# Reshaping a nanobody against holo-[acyl-carrier-protein] synthase

The starting design is a 123-residue nanobody with no reliably predicted position on its target, holo-[acyl-carrier-protein] synthase from Actinomycetota. Every structure and outcome here is computed, not measured in a laboratory.

Target sequence: MTVVGIGLDVVEVARFRRSLERTPSIRQRIFTDAELNELAPRVDPVPSLAARFAAREAVMKALGLGLGAFGFHDVRVMARDSGQPELVVTGRAAELAAQRGVTEWHLSISHDGPVATAMVVAEGPRRHDGGP

Starting nanobody: QVQLVETGGGLVQPGGSLRLSCTASGFTSTIFIENWVRQAPGKGLEWLSRIMIFIGSIKYADSVKGRFTISRDNAKNTLYLQMNSLQPDDTAVYFCARIDIEDGTVDHGNASWGQGTQVTVSS

Backbone model:
Amino acid sequence: MTVVGIGLDVVEVARFRRSLERTPSIRQRIFTDAELNELAPRVDPVPSLAARFAAREAVMKALGLGLGAFGFHDVRVMARDSGQPELVVTGRAAELAAQRGVTEWHLSISHDGPVATAMVVAEGPRRHDGGP
Amino acid sequence: QVQLVETGGGLVQPGGSLRLSCTASGFTSTIFIENWVRQAPGKGLEWLSRIMIFIGSIKYADSVKGRFTISRDNAKNTLYLQMNSLQPDDTAVYFCARIDIEDGTVDHGNASWGQGTQVTVSS
Repeated sequence: MTVVGIGLDVVEVARFRRSLERTPSIRQRIFTDAELNELAPRVDPVPSLAARFAAREAVMKALGLGLGAFGFHDVRVMARDSGQPELVVTGRAAELAAQRGVTEWHLSISHDGPVATAMVVAEGPRRHDGGP
Repeated sequence: QVQLVETGGGLVQPGGSLRLSCTASGFTSTIFIENWVRQAPGKGLEWLSRIMIFIGSIKYADSVKGRFTISRDNAKNTLYLQMNSLQPDDTAVYFCARIDIEDGTVDHGNASWGQGTQVTVSS
């Protein structure tokens, strides 16, 4: 396995909160119902939502993409049974990742203090080994 | 009828600066992504920068990071690209493109494009 790409993104939580308050429909336009339902019981879901937005931006960066290459719902962050966040990539985003040789994703997110961060690593089979 | 109109292109010497404008009219959506894209002679399209107005998110291609700055005047519905330290390799037609966001999906076939403005960097 070799690294295909790395993405890091940082989102200011207060700014993100103001955007959600000003335009509540942003929640459904960016996040899947599954993500919103998972976070709904939290006292304040906004820092967690900001981290999940950062994860989407980190995926775009890891793939070297821009110009709305895939929809926001093609990338989502769901809790594993352990409670750890897991990146789920589907649809057009998965197609573009496969074209770049990506077969595995790794995610780390944090939302401490004023910022939310996400780091994404995309991996795939090594090309130098003559590949399968 | 929706329209994007680019202005501000022209001839500039290496090391010079230009500011491109893209004025939007006829759009009703408040949730959209605006982009700058260029096409050098004999080359394909190269994405340069974007702004997601609804959350204030800005990104740049590595090739222009530090030299180009995207910004927007929401009152004038005008997108800007400030281009500094221009070099001959920046010679291209520059386009703005707008994608309205619907239900978390993106449809590239529904993207709106301007006509482009020529930027030429030459002695």

Residues are numbered sequentially along each chain, not by an antibody scheme. Each variant is built on and compared with the incumbent, the best design so far.

## 1. V106Y

The binder's Val106, in CDR3, has no contacts that can be assigned. With V106Y, binding would probably improve, and this variant becomes the incumbent.

The nanobody now settles into place, with Tyr106 against the target loop Gly68, Phe70, Gly71 and Phe72, hydrogen bonding to the Phe70 backbone. Glycines leave backbone exposed, which likely suits a flat ring tipped with a hydroxyl.

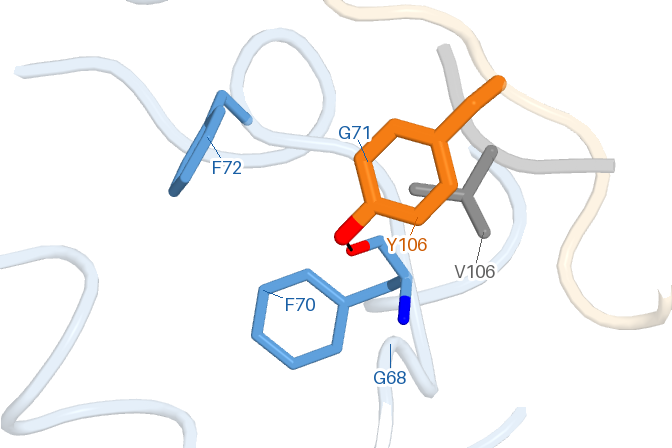
V106Y beside target Gly68 and Phe70 to Phe72, with the old side chain gray, the new one orange and target residues blue. Here and below, any dashes link polar atoms that lie close in one sampled model; the text counts only contacts that most of the models share.

## 2. S29T, I99V, T105G and Y106A

In CDR1, Ser29 grazes target Arg29. In CDR3, Ile99, Thr105 and Tyr106 meet the target's Leu67, His73 and glycine-rich loop, respectively. Set against the incumbent, this variant is a weaker predicted binder and is dropped.

No dependable placement remains. Losing the tyrosine ring is a plausible cause, though the other substitutions may contribute.

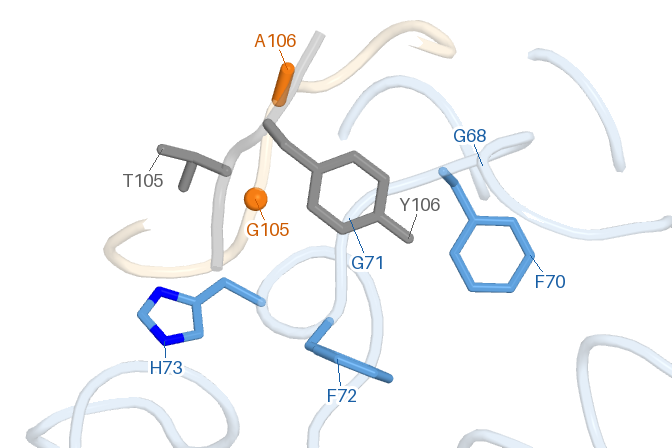
Y106A and T105G beside target Gly68 and Phe70 to His73.

## 3. I31F, I99P, D103K and T105Y

Ile31 in CDR1 rests on target Thr23, Ile26 and Arg29, and Ile99 on target Leu67. Asp103 makes a backbone hydrogen bond to target His73, which Thr105 also touches. With these substitutions included, the binder is expected to underperform the incumbent, which stays.

Its position becomes uncertain. Larger side chains may crowd the interface, or proline may distort CDR3.

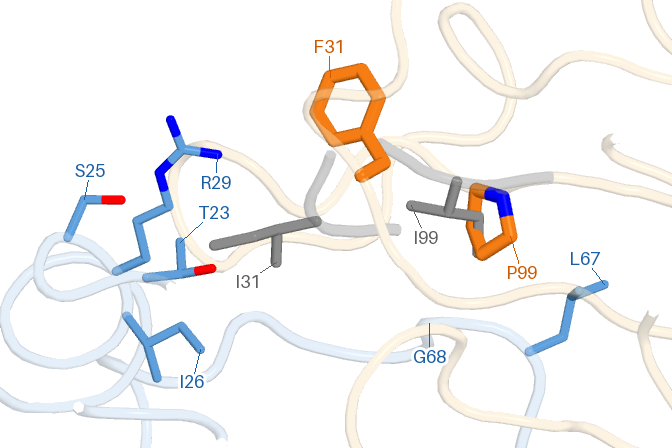
I31F and I99P, laid onto the earlier design's pose, near target Thr23, Ile26, Arg29 and Leu67.

## 4. F54P

Phe54 in CDR2 lies against target Ile26 and Phe72 and makes a backbone hydrogen bond to target Ser19. If F54P were made, binding would probably be about the same, so the incumbent stays.

Pro54 keeps the bond and the Ile26 contact while exchanging Phe72 for target Thr23, and binder Ser57 reaches target Phe53. Gains and losses seem to balance.

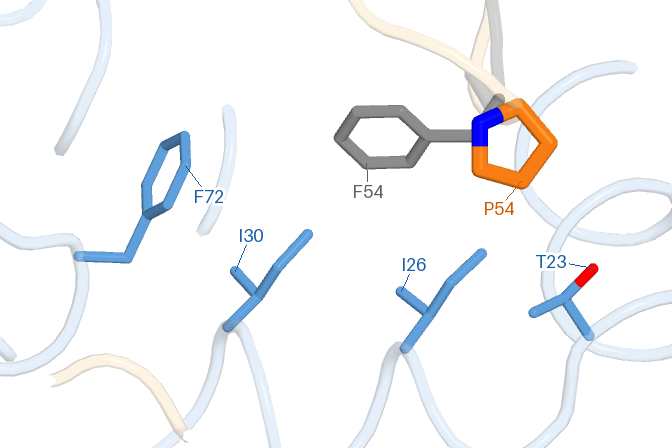
F54P with target Thr23, Ile26, Ile30 and Phe72.

## 5. T30P, I31V, I33E and D103A

In CDR1, Thr30 and Ile33 have no consistent partners, while Ile31 touches target Thr23, Ile26 and Arg29. Asp103 in CDR3 has its backbone bond to target His73. This variant is a stronger predicted binder than the incumbent, and all four substitutions carry forward.

Pro30 meets target Thr23, Val31 keeps Arg29, Glu33 skims target Leu67 and Gly68, and Ala103 lies on target Gln28 and Arg29. Binder Gly104 loses its backbone bonds to target Arg29, Phe72 and His73. A stiffer CDR1 and a resettled CDR3 may outweigh that loss, but no single substitution can be credited.

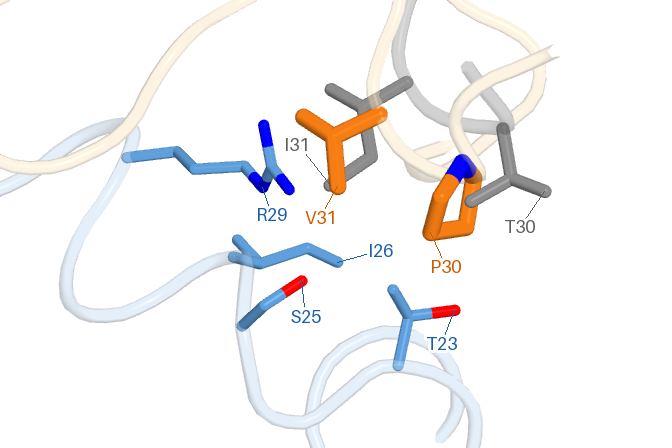
I31V and T30P with target Thr23, Ser25, Ile26 and Arg29.

## 6. R50A

Arg50 in CDR2 forms a salt bridge with Glu57 on a target helix. As long as R50A is included, the binder is predicted to fall far short of the incumbent, so arginine stays.

The nanobody no longer has a well-defined placement. Alanine offers neither reach nor charge, suggesting that the salt bridge is an anchor.

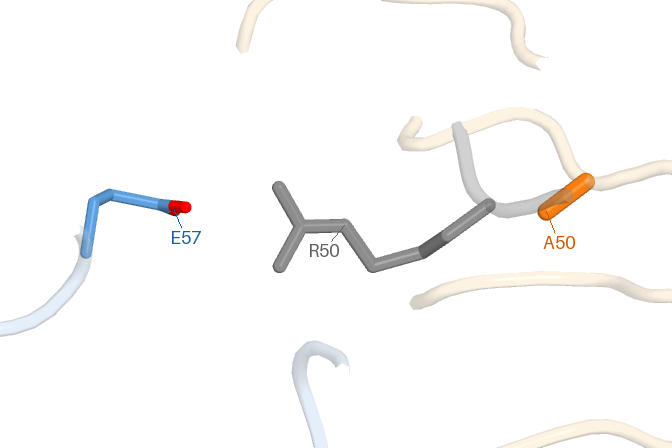
R50A with target Glu57.

## 7. V31Y, G56D, I101L and A103W

Binder Val31, Ile101 and Ala103 all touch target Arg29, Ile101 adding a backbone hydrogen bond. Ile101 also meets target Phe72, Ala103 meets target Gln28, and Gly56 in CDR2 brushes target Arg15. Together these substitutions would probably compromise binding severely, and they are discarded.

No convincing arrangement emerges. The space around Arg29 may be too tight for large aromatic rings, though the effects cannot be separated.

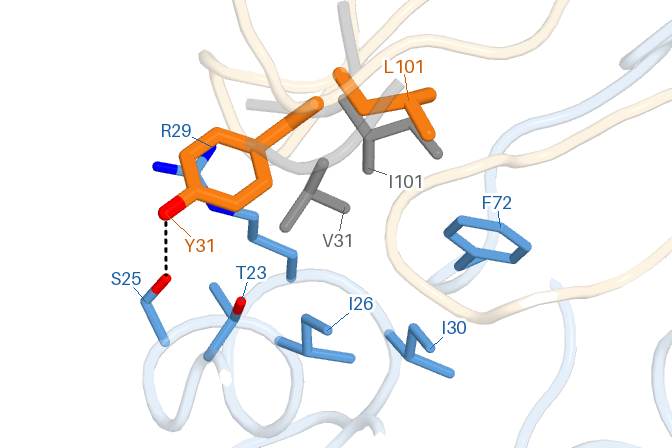
V31Y and I101L near target Ile26, Arg29, Ile30 and Phe72.

## 8. F54P

In the present incumbent, Phe54 contacts target Ile26 and Ile30, with its backbone bond to target Ser19. The F54P variant is predicted to be a much stronger binder and becomes the incumbent.

Pro54 again keeps that bond and sits against target Thr23 and Ile26, while binder Pro30 gains target Arg29. The same substitution was neutral in variant 4, so its value depends on the background. Perhaps the two prolines fit this patch better together.

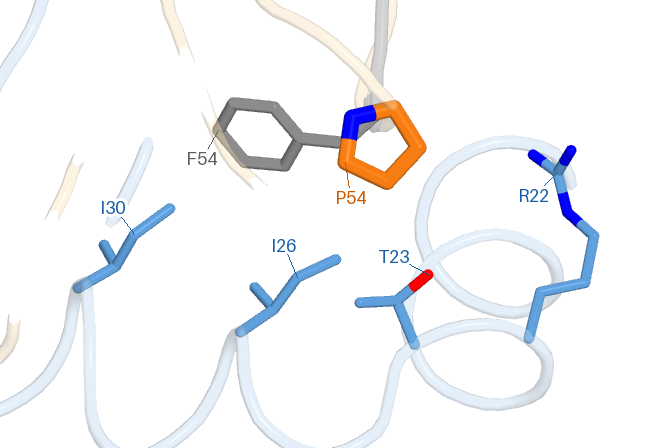
F54P with target Arg22, Thr23, Ile26 and Ile30.

## 9. I99G

Ile99 in CDR3 leans on target Leu67. With I99G, the binder is expected to trail the incumbent, which is retained.

Gly99 has no lasting contact, and binder Ala103 loses target Gln28. Glycine likely removes hydrophobic cover from Leu67 and loosens CDR3.

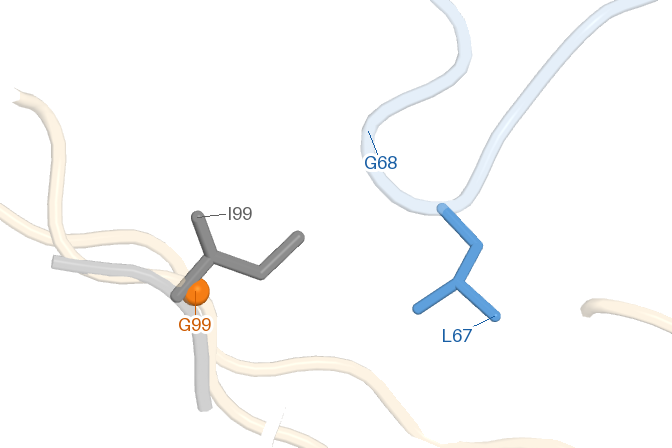
I99G with target Leu67 and Gly68.

## 10. E33F, M52L, G104S and H108Y

Binder Glu33 lightly contacts target Leu67, Gly68 and Phe72, and Met52 in CDR2 nestles against target Ile30, Phe53 and Phe72. In CDR3, Gly104 grazes target His73 and His108 meets target Ala69. If these substitutions were made, binding would probably suffer, so none is kept.

Phe33 rests on Phe72, Leu52 loses Ile30, Ser104 has no regular partner, and Tyr108 shifts to Leu67. Binder Trp113 loses Leu67, and Ala103 loses target Gln28. The new packing may simply displace better contacts.

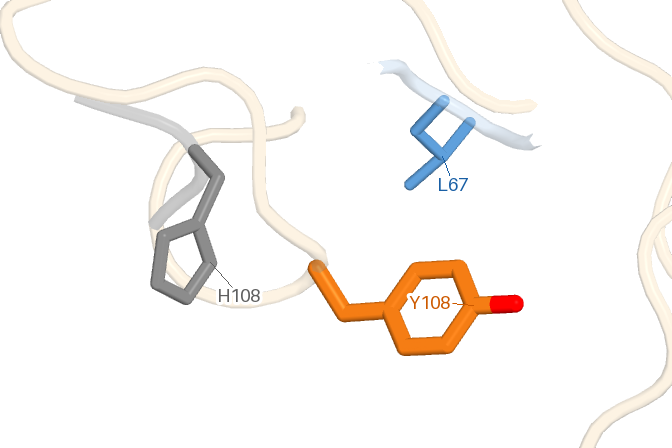
H108Y beside target Leu67, with the old binder laid onto the new pose.

## 11. H108P and A111F

In CDR3, His108 touches target Ala69, while Ala111 has no consistent partner. This variant is a stronger predicted binder than the incumbent and replaces it.

Phe111 covers target Leu67 and Gly68, while Pro108 only skims target Gly68 and Arg92. Binder Ile99 leaves Leu67, and Ala103 eases off target Gln28. The phenyl ring may take over burial of the leucine, though proline could also help by shaping CDR3.

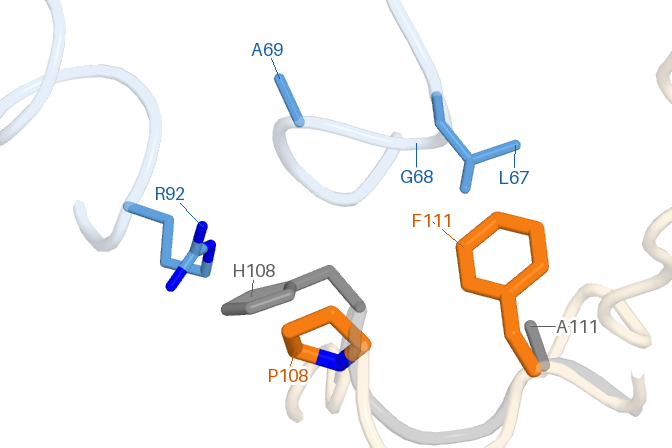
H108P and A111F with target Leu67, Gly68, Ala69 and Arg92.

## 12. I53V, E102G, A103G and Y106V

Ile53 in CDR2 has no lasting contact. In CDR3, Glu102 forms a salt bridge with target Arg29, and Ala103 brushes target Gln28, Arg29 and His73. Tyr106 lies on target Gly68, Phe70, Gly71 and Arg92, now hydrogen bonding to the Gly68 backbone. With these substitutions, the binder is expected to lag far behind the incumbent, which stays.

Gly102 cannot form the salt bridge, Val106 keeps some packing but no hydrogen bond, and Val53 and Gly103 lack steady partners. Binder Ile55 gains target Ile30, but Pro30 loses target Thr23 and Pro54 its bond to target Ser19. Lost polar contacts and a floppier CDR3 are likely causes.

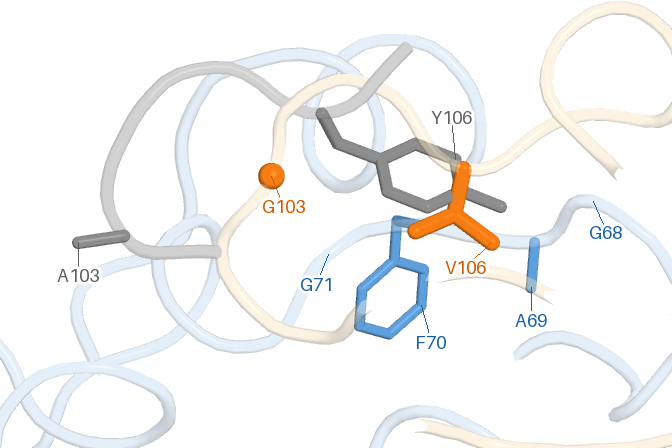
Y106V and A103G near target Gly68 to Gly71, with the old binder laid onto the new pose.

## 13. P30D

Pro30 in CDR1 sits against target Thr23 and Arg29. If P30D were made, binding would probably be greatly weakened, so proline stays.

Asp30 keeps Thr23 and gains a salt bridge with Arg29, while binder Ser57 loses its hydrogen bond to target Glu57. These contacts hardly explain so large a drop; proline's rigidity may matter more than another charge pair.

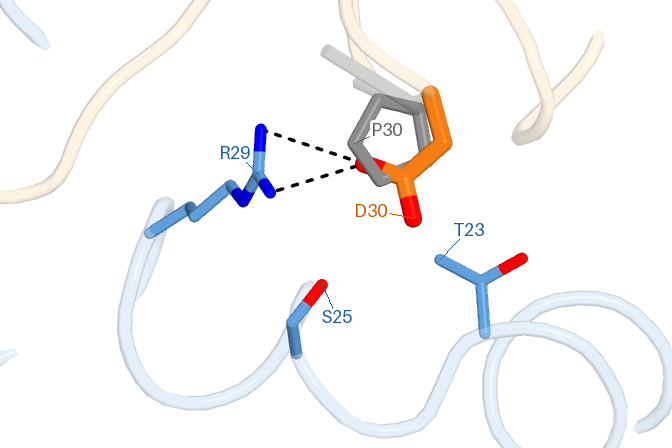
P30D with target Thr23, Ser25 and Arg29.

## 14. A103P and G104D

In CDR3, Ala103 grazes target Gln28, Arg29 and His73, and Gly104 just reaches His73. Set against the incumbent, this variant is a weaker predicted binder and is dropped.

Pro103 presses on Arg29 and His73, while Asp104 finds no partner. Some packing is gained elsewhere, but binder Pro30, Trp47 and Ser57 lose their links to target Arg29, Gly66 and Glu57, respectively. Restricting this stretch of backbone may shift the whole interface.

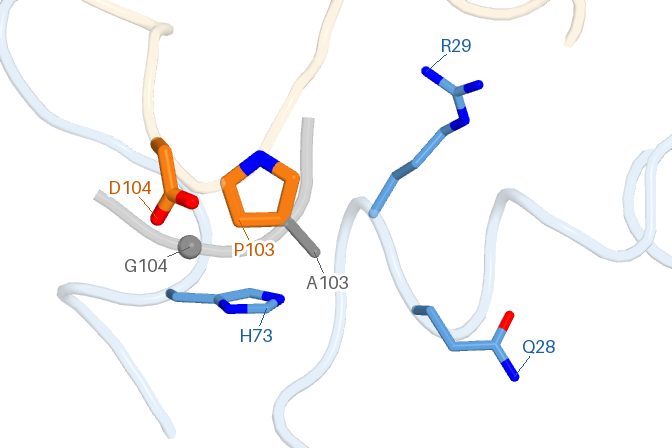
A103P and G104D with target Gln28, Arg29 and His73.

## 15. P108Y

Pro108 in CDR3 makes only glancing contact with target Gly68 and Arg92. As long as P108Y is included, the binder is expected to underperform the incumbent, so it is not kept.

Tyr108 lies on Gly68, but binder Tyr106 loses its hydrogen bond there. The added ring may disturb a more valuable neighbor.

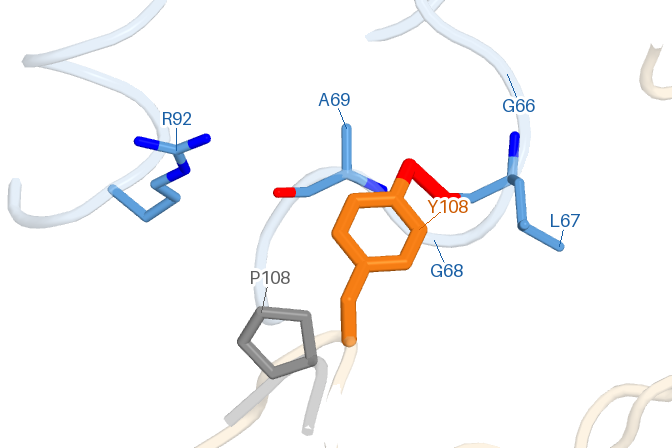
P108Y with target Gly66 to Ala69 and Arg92.

## 16. V31L, K59V, G104H and F111M

Binder Val31 touches target Arg29, Gly104 skims target His73, and Phe111 covers target Leu67 and Gly68. Lys59 in CDR2 forms a salt bridge with target Asp9 and rests on target Glu57, near the target's like-charged Lys61. These substitutions would probably impair binding severely, and the incumbent stands.

Leu31 adds target Ile26 and Ile30, and His104 still only skims His73. Val59 touches Lys61 but has no salt bridge, and Met111 keeps only Leu67. Binder Ser29 loses its hydrogen bond to Arg29, and Pro54 loses target Thr23. The missing charge pair and ring are plausible causes, neither tested alone.

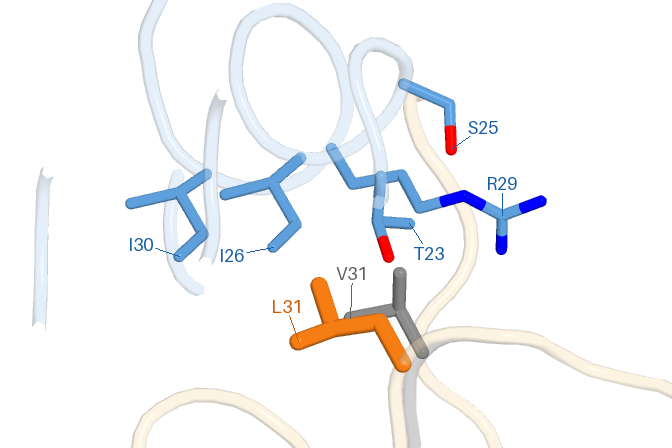
V31L with target Thr23, Ile26, Arg29 and Ile30.

## What this target wants from a binder

The best design is variant 11, carrying T30P, I31V, I33E, F54P, D103A, V106Y, H108P and A111F. Its interface is confidently modelled, and its predicted binding is far better than the starting design's.

Final nanobody: QVQLVETGGGLVQPGGSLRLSCTASGFTSPVFEENWVRQAPGKGLEWLSRIMIPIGSIKYADSVKGRFTISRDNAKNTLYLQMNSLQPDDTAVYFCARIDIEAGTYDPGNFSWGQGTQVTVSS

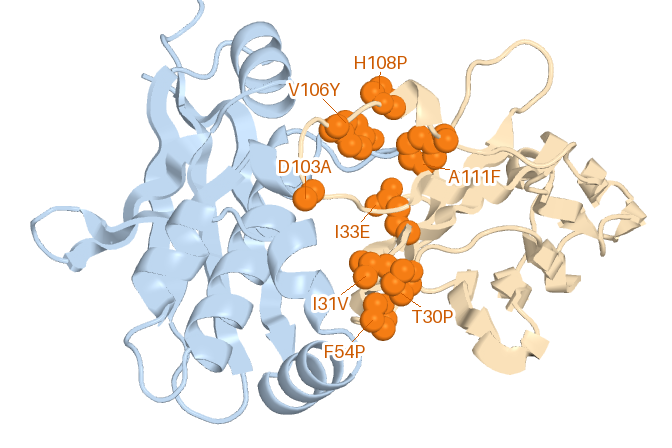
The whole final complex, with the target pale blue, the binder pale orange and side chains that differ from the start as orange spheres.

On the target loop around Leu67 and Gly68, the predictions favor aromatic cover: binder Tyr106, which also bonds to backbone, and Phe111 beside framework Trp47 and Trp113. Around target Thr23, Ile26 and Arg29, they favor prolines at binder positions 30 and 54, with compact Val31 and Ala103 nearby. Hydrophobic binder Met52, Ile55 and Ile101 between them cover target Phe53 and Phe72.

The favored charge pairs join binder Arg50, Lys59 and Glu102 to target Glu57, Asp9 and Arg29, respectively, though only Arg50 is tested alone.

The predictions argue against alanine at binder position 50, aspartate at 30, glycine at 99 and tyrosine at 108 and, less certainly, against bulky rings near target Arg29 or replacing binder Gly104. They favor preserving these anchors and loop shapes over simply adding contacts.